Substitutions in a minibinder against a Luteibacter DUF4265 protein

The target was the DUF4265 domain-containing protein from Luteibacter.

Target sequence: MKHQERGLVVAHKHPVWRDRATSVFHMLAGVHGGRSRWEQLWWRRTARGRFTLCCIPFLIDDLALGDEVETNACHIVRRIARRSGQVTFRVRIGGHEPGMRDQVLKASEVFEPLAEWSAPNLLALSVHESRARPLGDRLAILAGQKMIEVDTGRIADGHRSPVQR

Starting minibinder sequence: MNLKLLMEIHDFAFELIKKAVKKYKKKMSLEEFAKKVKEDFQKEVEEFLKKRGLDDKKLIFFNEDVVKSIYQSINEKE

Co-folded model of the target and the binder:
């Protein structure tokens, strides 16, 4: 039985560290209105029950590329064992100007982010925390022009990033 | 919903469904299994949710998508 659908499942077509990954398993990303949302993630096994994340989360907050998790034998993630120092930005491109995708990538490239596209207009970026504020400031300029919407997966007690225009 | 809570929900659901699989000991459809788990474990689910300040009535019935997903992963040979 391999074509059975589970709620909404988001997967990674081009994980940034595909060649490092040894395993693929999912985490619960949300439960709302009688529906569940899942994210299928790519991992590298580092020890028994320990895995590092090999993709940039599209849905799950407070988890970042390179974070190490502890799982049980069935790959249920039970805790974050070690943080990588990476920060996730998720960008929705809503502008109609030609070349907006390239403009966003060009505006961010000096900070050397890793990138994944979850859809033609949905971009996930990962940078080390030392470059997160300047990247966030740059993206906020574009958001202030109403060309994109930006969200970060790094917050203290909520889901919203302090980055806003 | 924060990540810690989502991980706790996933782990709780996994352990509860694992318990149900052992208890029932017979094959049934996903729909039948989900209905039976809801009937048999509703109070345990409600206590789990209440302890964490979650009183969404739809979560009280233990989201059927979560049950189906975990049941399939336990019962498939994977």
């Amino acid at each position: 039985m391999k074509h059975q659908e589970r709620g909404l499942v988001v997967a990674h077509k081009h994980p940034v560290w595909r060649d490092r990954a040894t395993s693929v398993f999912h985490m619960l990303a949300g439960v709302h209105g009688g529906r569940s949302r899942w994210e299928q993630l790519w991992w590298r096994r580092t020890a028994r029950g320990r895995f590092t994340l090999c993709c940039i989360p599209f849905l799950i907050d407070d988890l970042a590329l390179g974070d190490e998790v502890e799982t049980n034998a069935c790959h249920i993630v039970r805790r974050i064992a070690r943080r990588s120092g990476q920060v996730t930005f998720r960008v929705r491109i809503g502008g109609h100007e030609p070349g907006m995708r390239d403009q966003v990538l060009k505006a961010s490239e000096v900070f050397e982010p890793l990138a994944e596209w979850s859809a033609p207009n949905l971009l996930a970026l990962s940078v080390h925390e030392s470059r997160a504020r300047p990247l966030g400031d740059r993206l906020a300029i574009l958001a202030g022009q109403k060309m994109i919407e930006v969200d970060t997966g790094r917050i203290a007690d909520g889901h919203r990033s302090p980055v806003q225009r | 919903m924060n990540l810690k809570l989502l991980m706790e929900i996933h782990d709780f659901a996994f352990e509860l469904i694992k318990k149900a699989v052992k208890k029932y000991k017979k094959k049934m459809s996903l729909e039948e299994f989900a209905k039976k788990v809801k009937e048999d474990f509703q109070k345990e689910v409600e206590e789990f949710l209440k302890k964490r300040g979650l009183d969404d009535k739809k979560l009280i019935f233990f989201n059927e998508d979560v049950v189906k997903s975990i049941y399939q992963s336990i019962n498939e040979k994977e």

All structures and effects on binding were predicted by computer rather than measured.

The first step put tyrosine in place of the binder's Leu6 and aspartate in place of its Glu76, and the computed result was far weaker binding. Leu6, in helix 1, had rested against the target strand at Leu28, Ala29 and Gly30. Tyrosine kept Leu28 but otherwise met target Met27, Ile76 and Val77, hydrogen bonding to the Val77 backbone. The binder shifted, and its Met7 and His10 lost contacts. Position 76 made no lasting contact, so the ring was the likelier cause, though it was not tested alone.

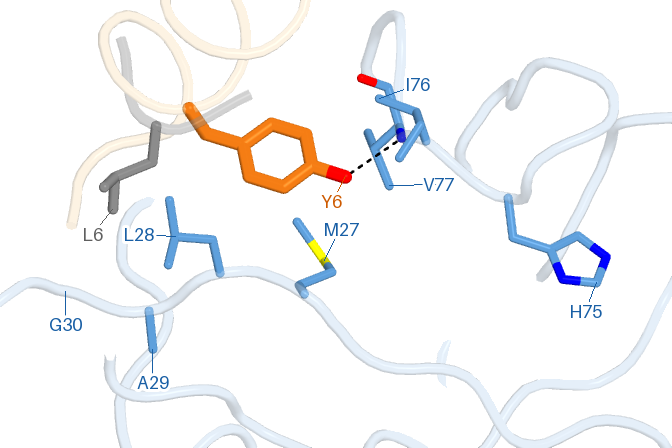
Tyrosine (orange) in place of Leu6 (gray), with target residues in blue, including Met27, Leu28, Ile76 and Val77. Dashes in these pictures mark polar contacts in a single prediction; some don't hold up in repeat predictions, and the text doesn't count them.

With glycine in place of Ser69, the binder was predicted to bind about as well as the parent, the best design so far. Neither residue at this helix 3 position engaged the target steadily, and serine stayed.

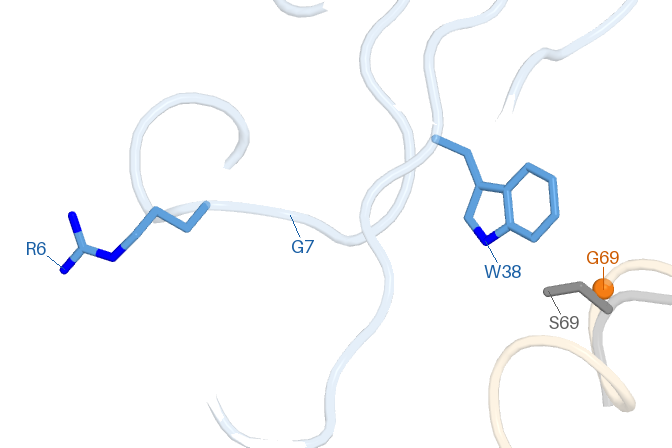
Glycine in place of Ser69, with target Arg6, Gly7 and Trp38.

Phenylalanine in place of Leu3, with alanine in place of Gln72, was expected to weaken binding greatly. Leu3, early in helix 1, had touched target Asp62 and Ile80. The ring added target Met27, Ile60 and Leu63, while the binder's Met7 lost Met27. Position 72 had no steady partner before or after.

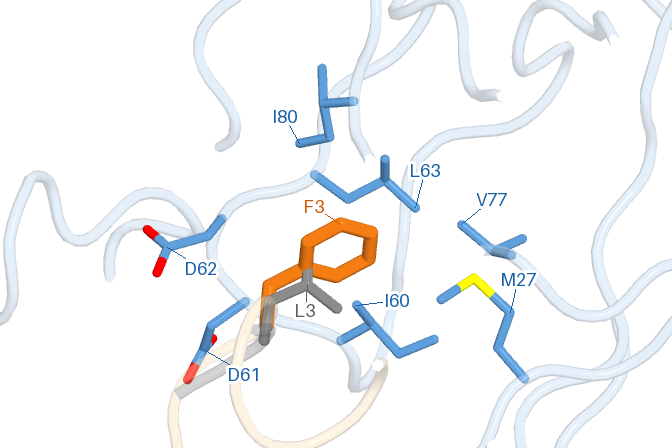
Phenylalanine in place of Leu3, with target Met27, Ile60, Asp62, Leu63 and Ile80.

If phenylalanine in place of Leu3 was the only substitution, the prediction was that the binder would bind worse. Again the ring reached target Met27 and binder Met7 lost it, suggesting that the larger side chain gained contacts at its neighbour's expense. The contacts did not explain why the previous pair had fared worse still.

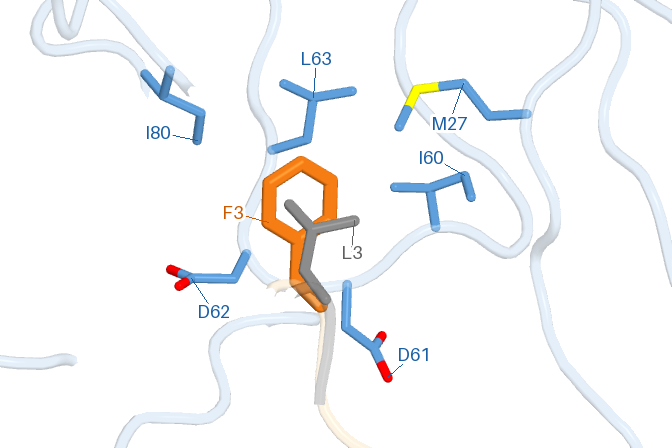
Phenylalanine in place of Leu3, with target Met27, Ile60 to Leu63, and Ile80.

For lysine in place of Glu39 together with leucine in place of Phe62, the computation gave tighter binding. Position 39 lay in helix 2 and position 62 in a loop, and neither held a lasting target contact in either form. Their contacts therefore left the gain unexplained, and neither could be credited alone. Both were carried forward in the new parent.

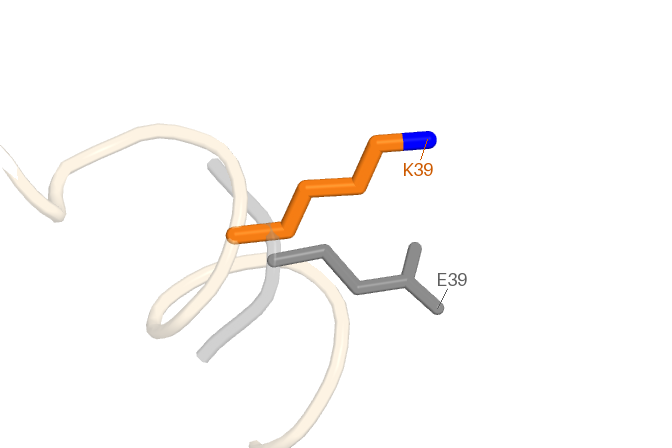
Lysine in place of Glu39, with no target residue near enough to draw.

Versus this parent, a design with methionine in place of Phe14 was predicted to bind worse. Both side chains lay against target Cys74 and Ile76, but along helix 1, binder Leu3, His10 and Asp11 lost their packing against target Ile80, Leu28 and Arg78, respectively. The flat, rigid ring may have seated the helix better than a flexible chain could.

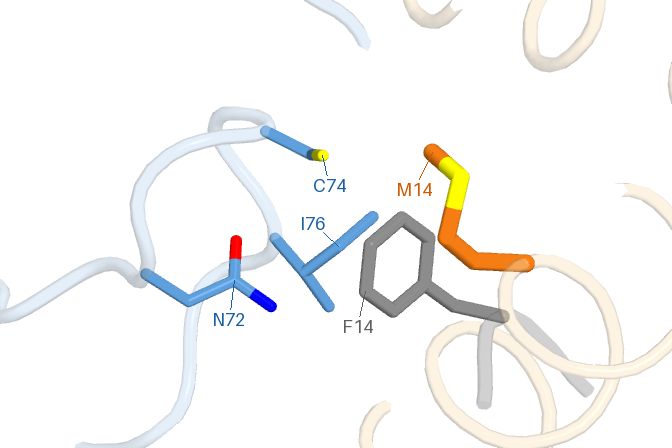
Methionine in place of Phe14, with target Asn72, Cys74 and Ile76.

Asparagine in place of His10, with histidine in place of Glu15, was expected to weaken binding sharply. His10 had nestled against target Leu28, Trp38 and Ile76, which the smaller asparagine only grazed. The salt bridge from Glu15 to target Arg78 also vanished, and binder Leu6, Met7 and Asp11 each lost some packing. The cost could not be divided between the two substitutions.

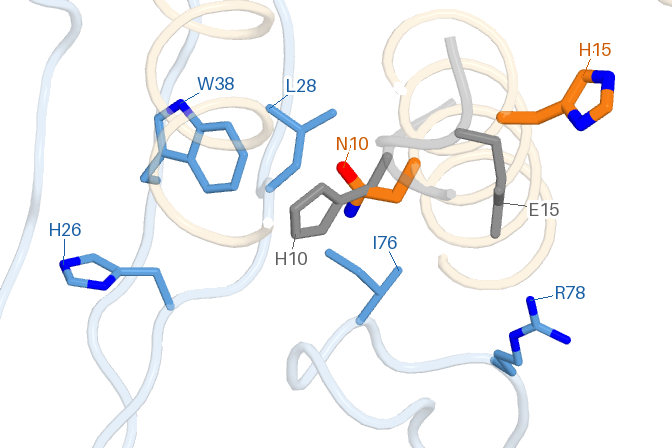
Asparagine in place of His10 and histidine in place of Glu15, with target Leu28, Trp38, Ile76 and Arg78.

If given glutamate in place of Asp11 and tyrosine in place of Ser69, the binder was predicted to bind about equally well. Glutamate kept the salt bridge to target Arg78 and reached target Ile76, while tyrosine added target Val9 to the Trp38 contact that serine made in this parent. Binder Glu15, however, lost its own bridge to Arg78, perhaps offsetting those gains. Neither substitution was kept.

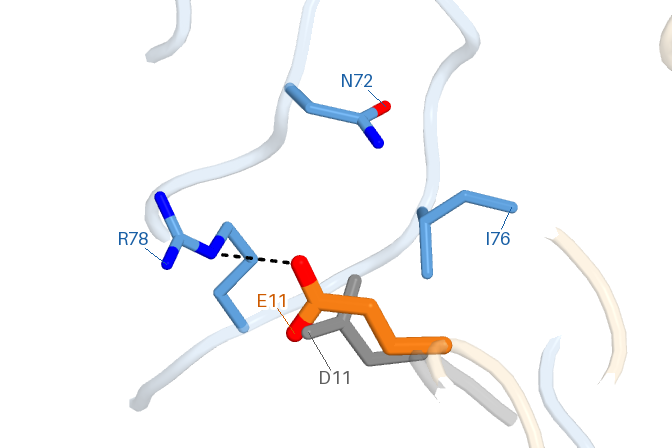
Glutamate in place of Asp11, with target Asn72, Ile76 and Arg78.

Far weaker binding was computed for tryptophan in place of Met7 combined with valine in place of His10. In the parent, Met7 had stretched across target Met27, Val77, Arg78 and Arg79, one helical turn from His10. The variant could not be placed reliably on the target, so there were no new contacts to interpret.

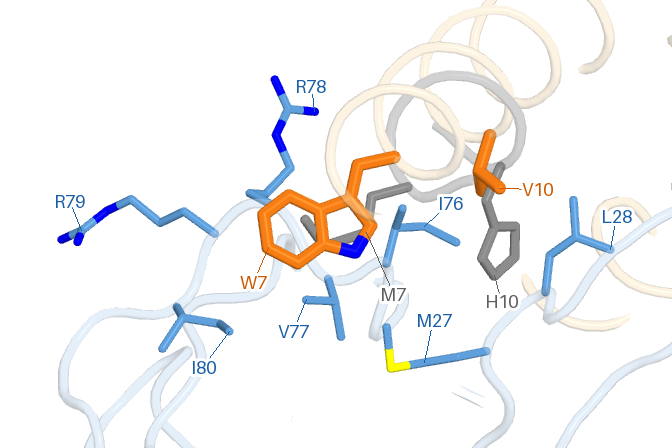
Tryptophan in place of Met7 and valine in place of His10, with target Met27, Leu28 and Ile76 to Ile80.

Compared with the parent, isoleucine in place of His10 gave a design predicted to bind far worse. Isoleucine still touched target Leu28, Trp38 and Ile76, although binder Met7 lost target Met27. Hydrophobic contact alone seemed insufficient. Histidine's flat ring may have fitted beside Trp38 in a way that isoleucine, valine and asparagine could not.

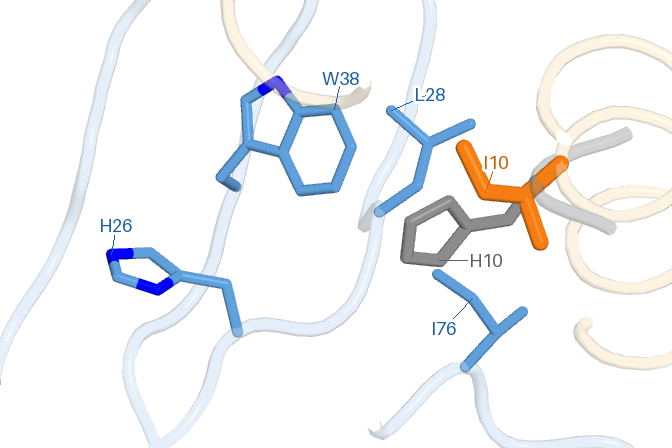
Isoleucine in place of His10, with target His26, Leu28, Trp38 and Ile76.

Serine in place of Leu3, with asparagine in place of Lys77, was expected to weaken binding severely. Leu3 had lain against target Asp62 and Ile80, and Lys77, in helix 3, against target Cys74. Shorter polar side chains may have given up that packing, but the modelled complex was too uncertain to show this or to separate the two effects.

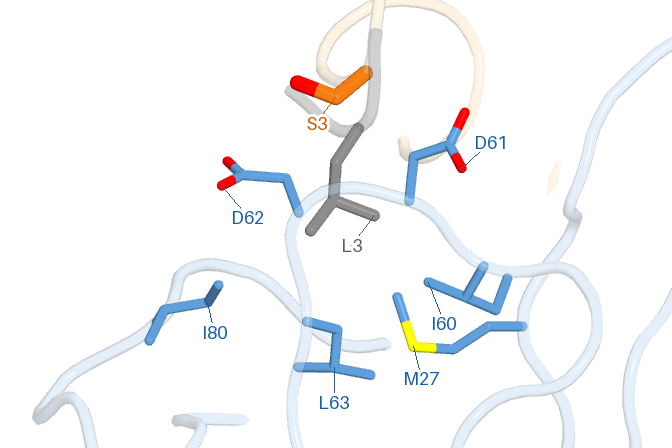
Serine in place of Leu3, with target Met27, Asp62 and Ile80.

If tryptophan stood in place of Leu6, the binder was predicted to bind worse. The indole kept target Leu28 and Gly30 but traded Ala29 for Val31. Leucine probably matched the shape of this strand better than a broad ring did.

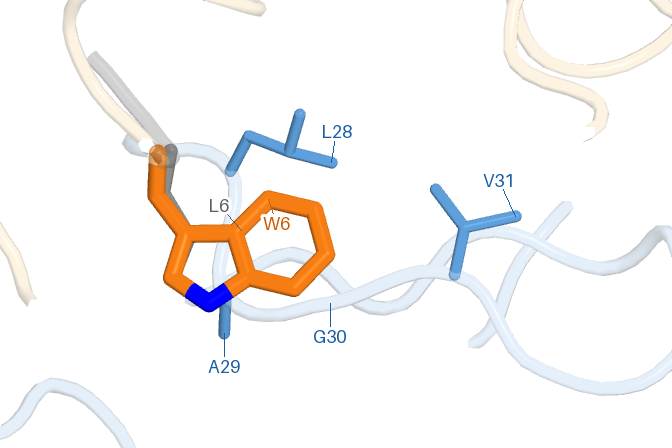
Tryptophan in place of Leu6, with target Leu28, Ala29, Gly30 and Val31.

For glutamate in place of Met7, the computed binding was far weaker, and no dependable arrangement of the complex emerged. An acid might have seemed suited to target Arg78 and Arg79, but methionine had also covered the nonpolar Met27 and Val77 of the target. Burying a charge there would probably have been costly.

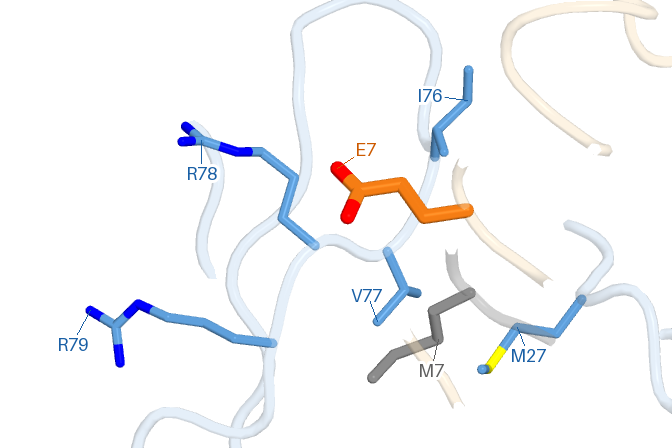
Glutamate in place of Met7, with target Met27, Val77, Arg78 and Arg79.

Against the parent, a binder with leucine in place of Phe14 was predicted to bind far worse. Like methionine, leucine still met target Cys74 and Ile76, while binder His10 and Asp11 lost packing against target Leu28 and Arg78. Two nonaromatic replacements had now loosened the same neighbours, supporting a role for the ring.

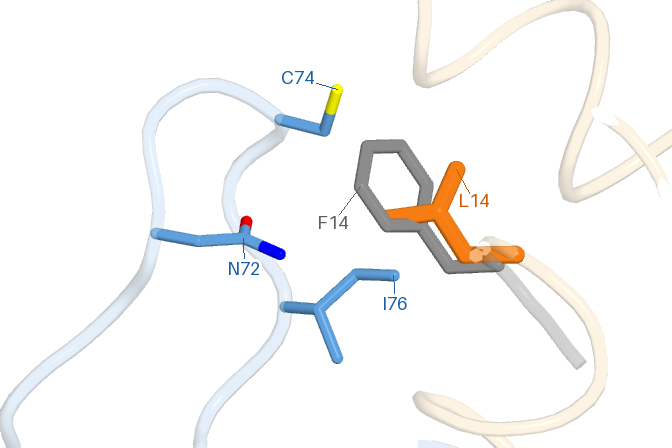
Leucine in place of Phe14, with target Asn72, Cys74 and Ile76.

Arginine in place of Leu6 was expected to weaken binding greatly. It touched target Leu28, hydrogen bonded to that residue's backbone and formed a salt bridge with target Asp62. Yet the binder moved, its Leu3 leaving target Asp62 and Ile80 and its Met7 leaving Met27. As with tyrosine, new polar bonds apparently did not repay the disturbed packing.

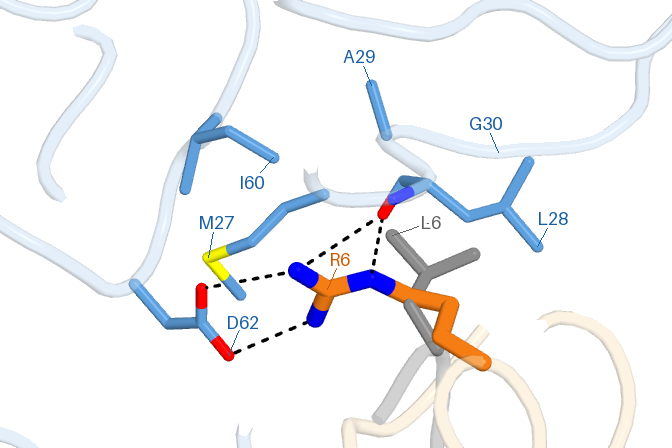
Arginine in place of Leu6, with target Leu28, Ala29, Gly30 and Asp62.

If the binder carried glutamate in place of Met7 and lysine in place of Glu15, it was predicted to bind far worse. Its position on the target was uncertain. Lysine put a positive charge where Glu15 had paired with target Arg78, but glutamate at position 7 had already caused a large predicted loss alone, so lysine's share was unknown.

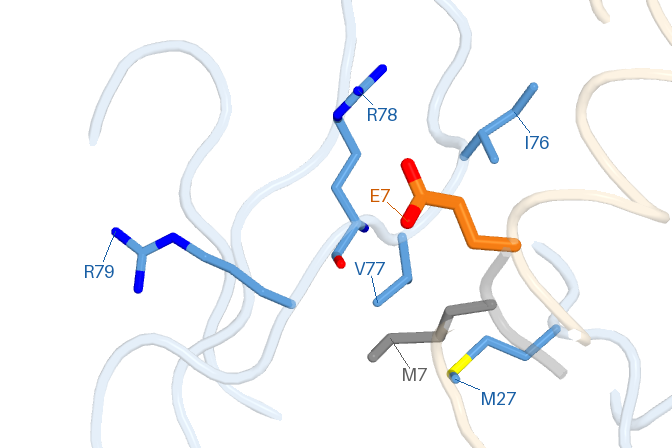
Glutamate in place of Met7, with target Met27 and Ile76 to Arg79.

For aspartate in place of the binder's Ile60, the computation gave tighter binding. This loop residue exchanged a contact with target Val31 for one with Gly34, in a target loop. A short polar side chain may have suited that spot better, though no new salt bridge or hydrogen bond appeared to account for the gain. The substitution was kept.

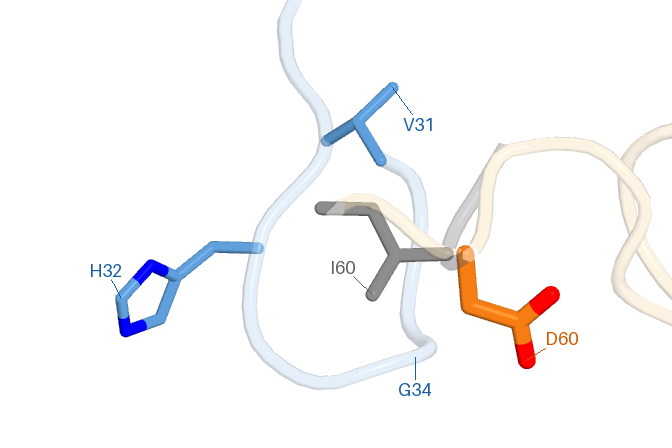
Aspartate in place of binder Ile60, with target Val31, His32 and Gly34.

The best design thus carried lysine in place of Glu39, aspartate in place of Ile60 and leucine in place of Phe62. It was predicted to bind better than the starting design, and its interface was modelled with confidence.

Final sequence: MNLKLLMEIHDFAFELIKKAVKKYKKKMSLEEFAKKVKKDFQKEVEEFLKKRGLDDKKLDFLNEDVVKSIYQSINEKE

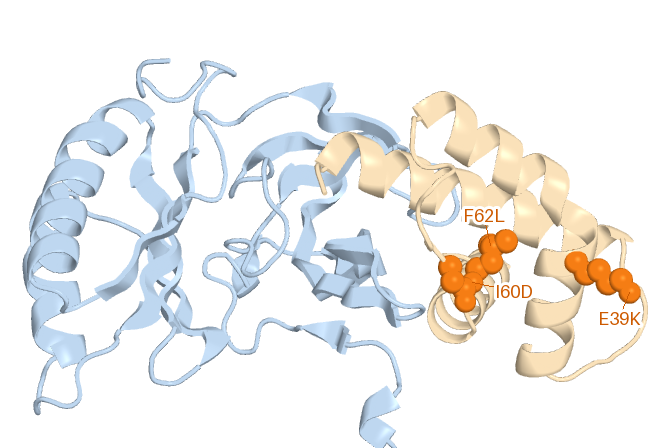
The whole final complex, with the target pale blue, the binder pale orange and the side chains that differ from the start as orange spheres.

Overall, the predictions favored keeping the original face of helix 1 against the target's strands. That meant medium-sized aliphatic residues at binder positions 3 and 6, with Leu3 on target Asp62 and Ile80 and Leu6 on target Leu28 to Gly30, and a flexible, nonpolar Met7 across target Met27 and Val77 to Arg79. Rings were preferred further along, His10 against target Leu28, Trp38 and Ile76, and Phe14 against target Cys74 and Ile76. Acids at binder positions 11 and 15 paired with target Arg78. A second patch set binder Leu59 and Phe61 on target Val31, Asp60 and Asn63 on target Gly34, and Val66 and Ser69 on target Trp38.

The predicted gains came outside helix 1, from Asp60 and from Lys39 and Leu62 as a pair. The predictions disfavored bulky rings at binder positions 3 and 6, arginine at 6, glutamate at 7 and loss of the ring at 10 or 14, as well as added contacts that came with pulling binder Met7 off target Met27.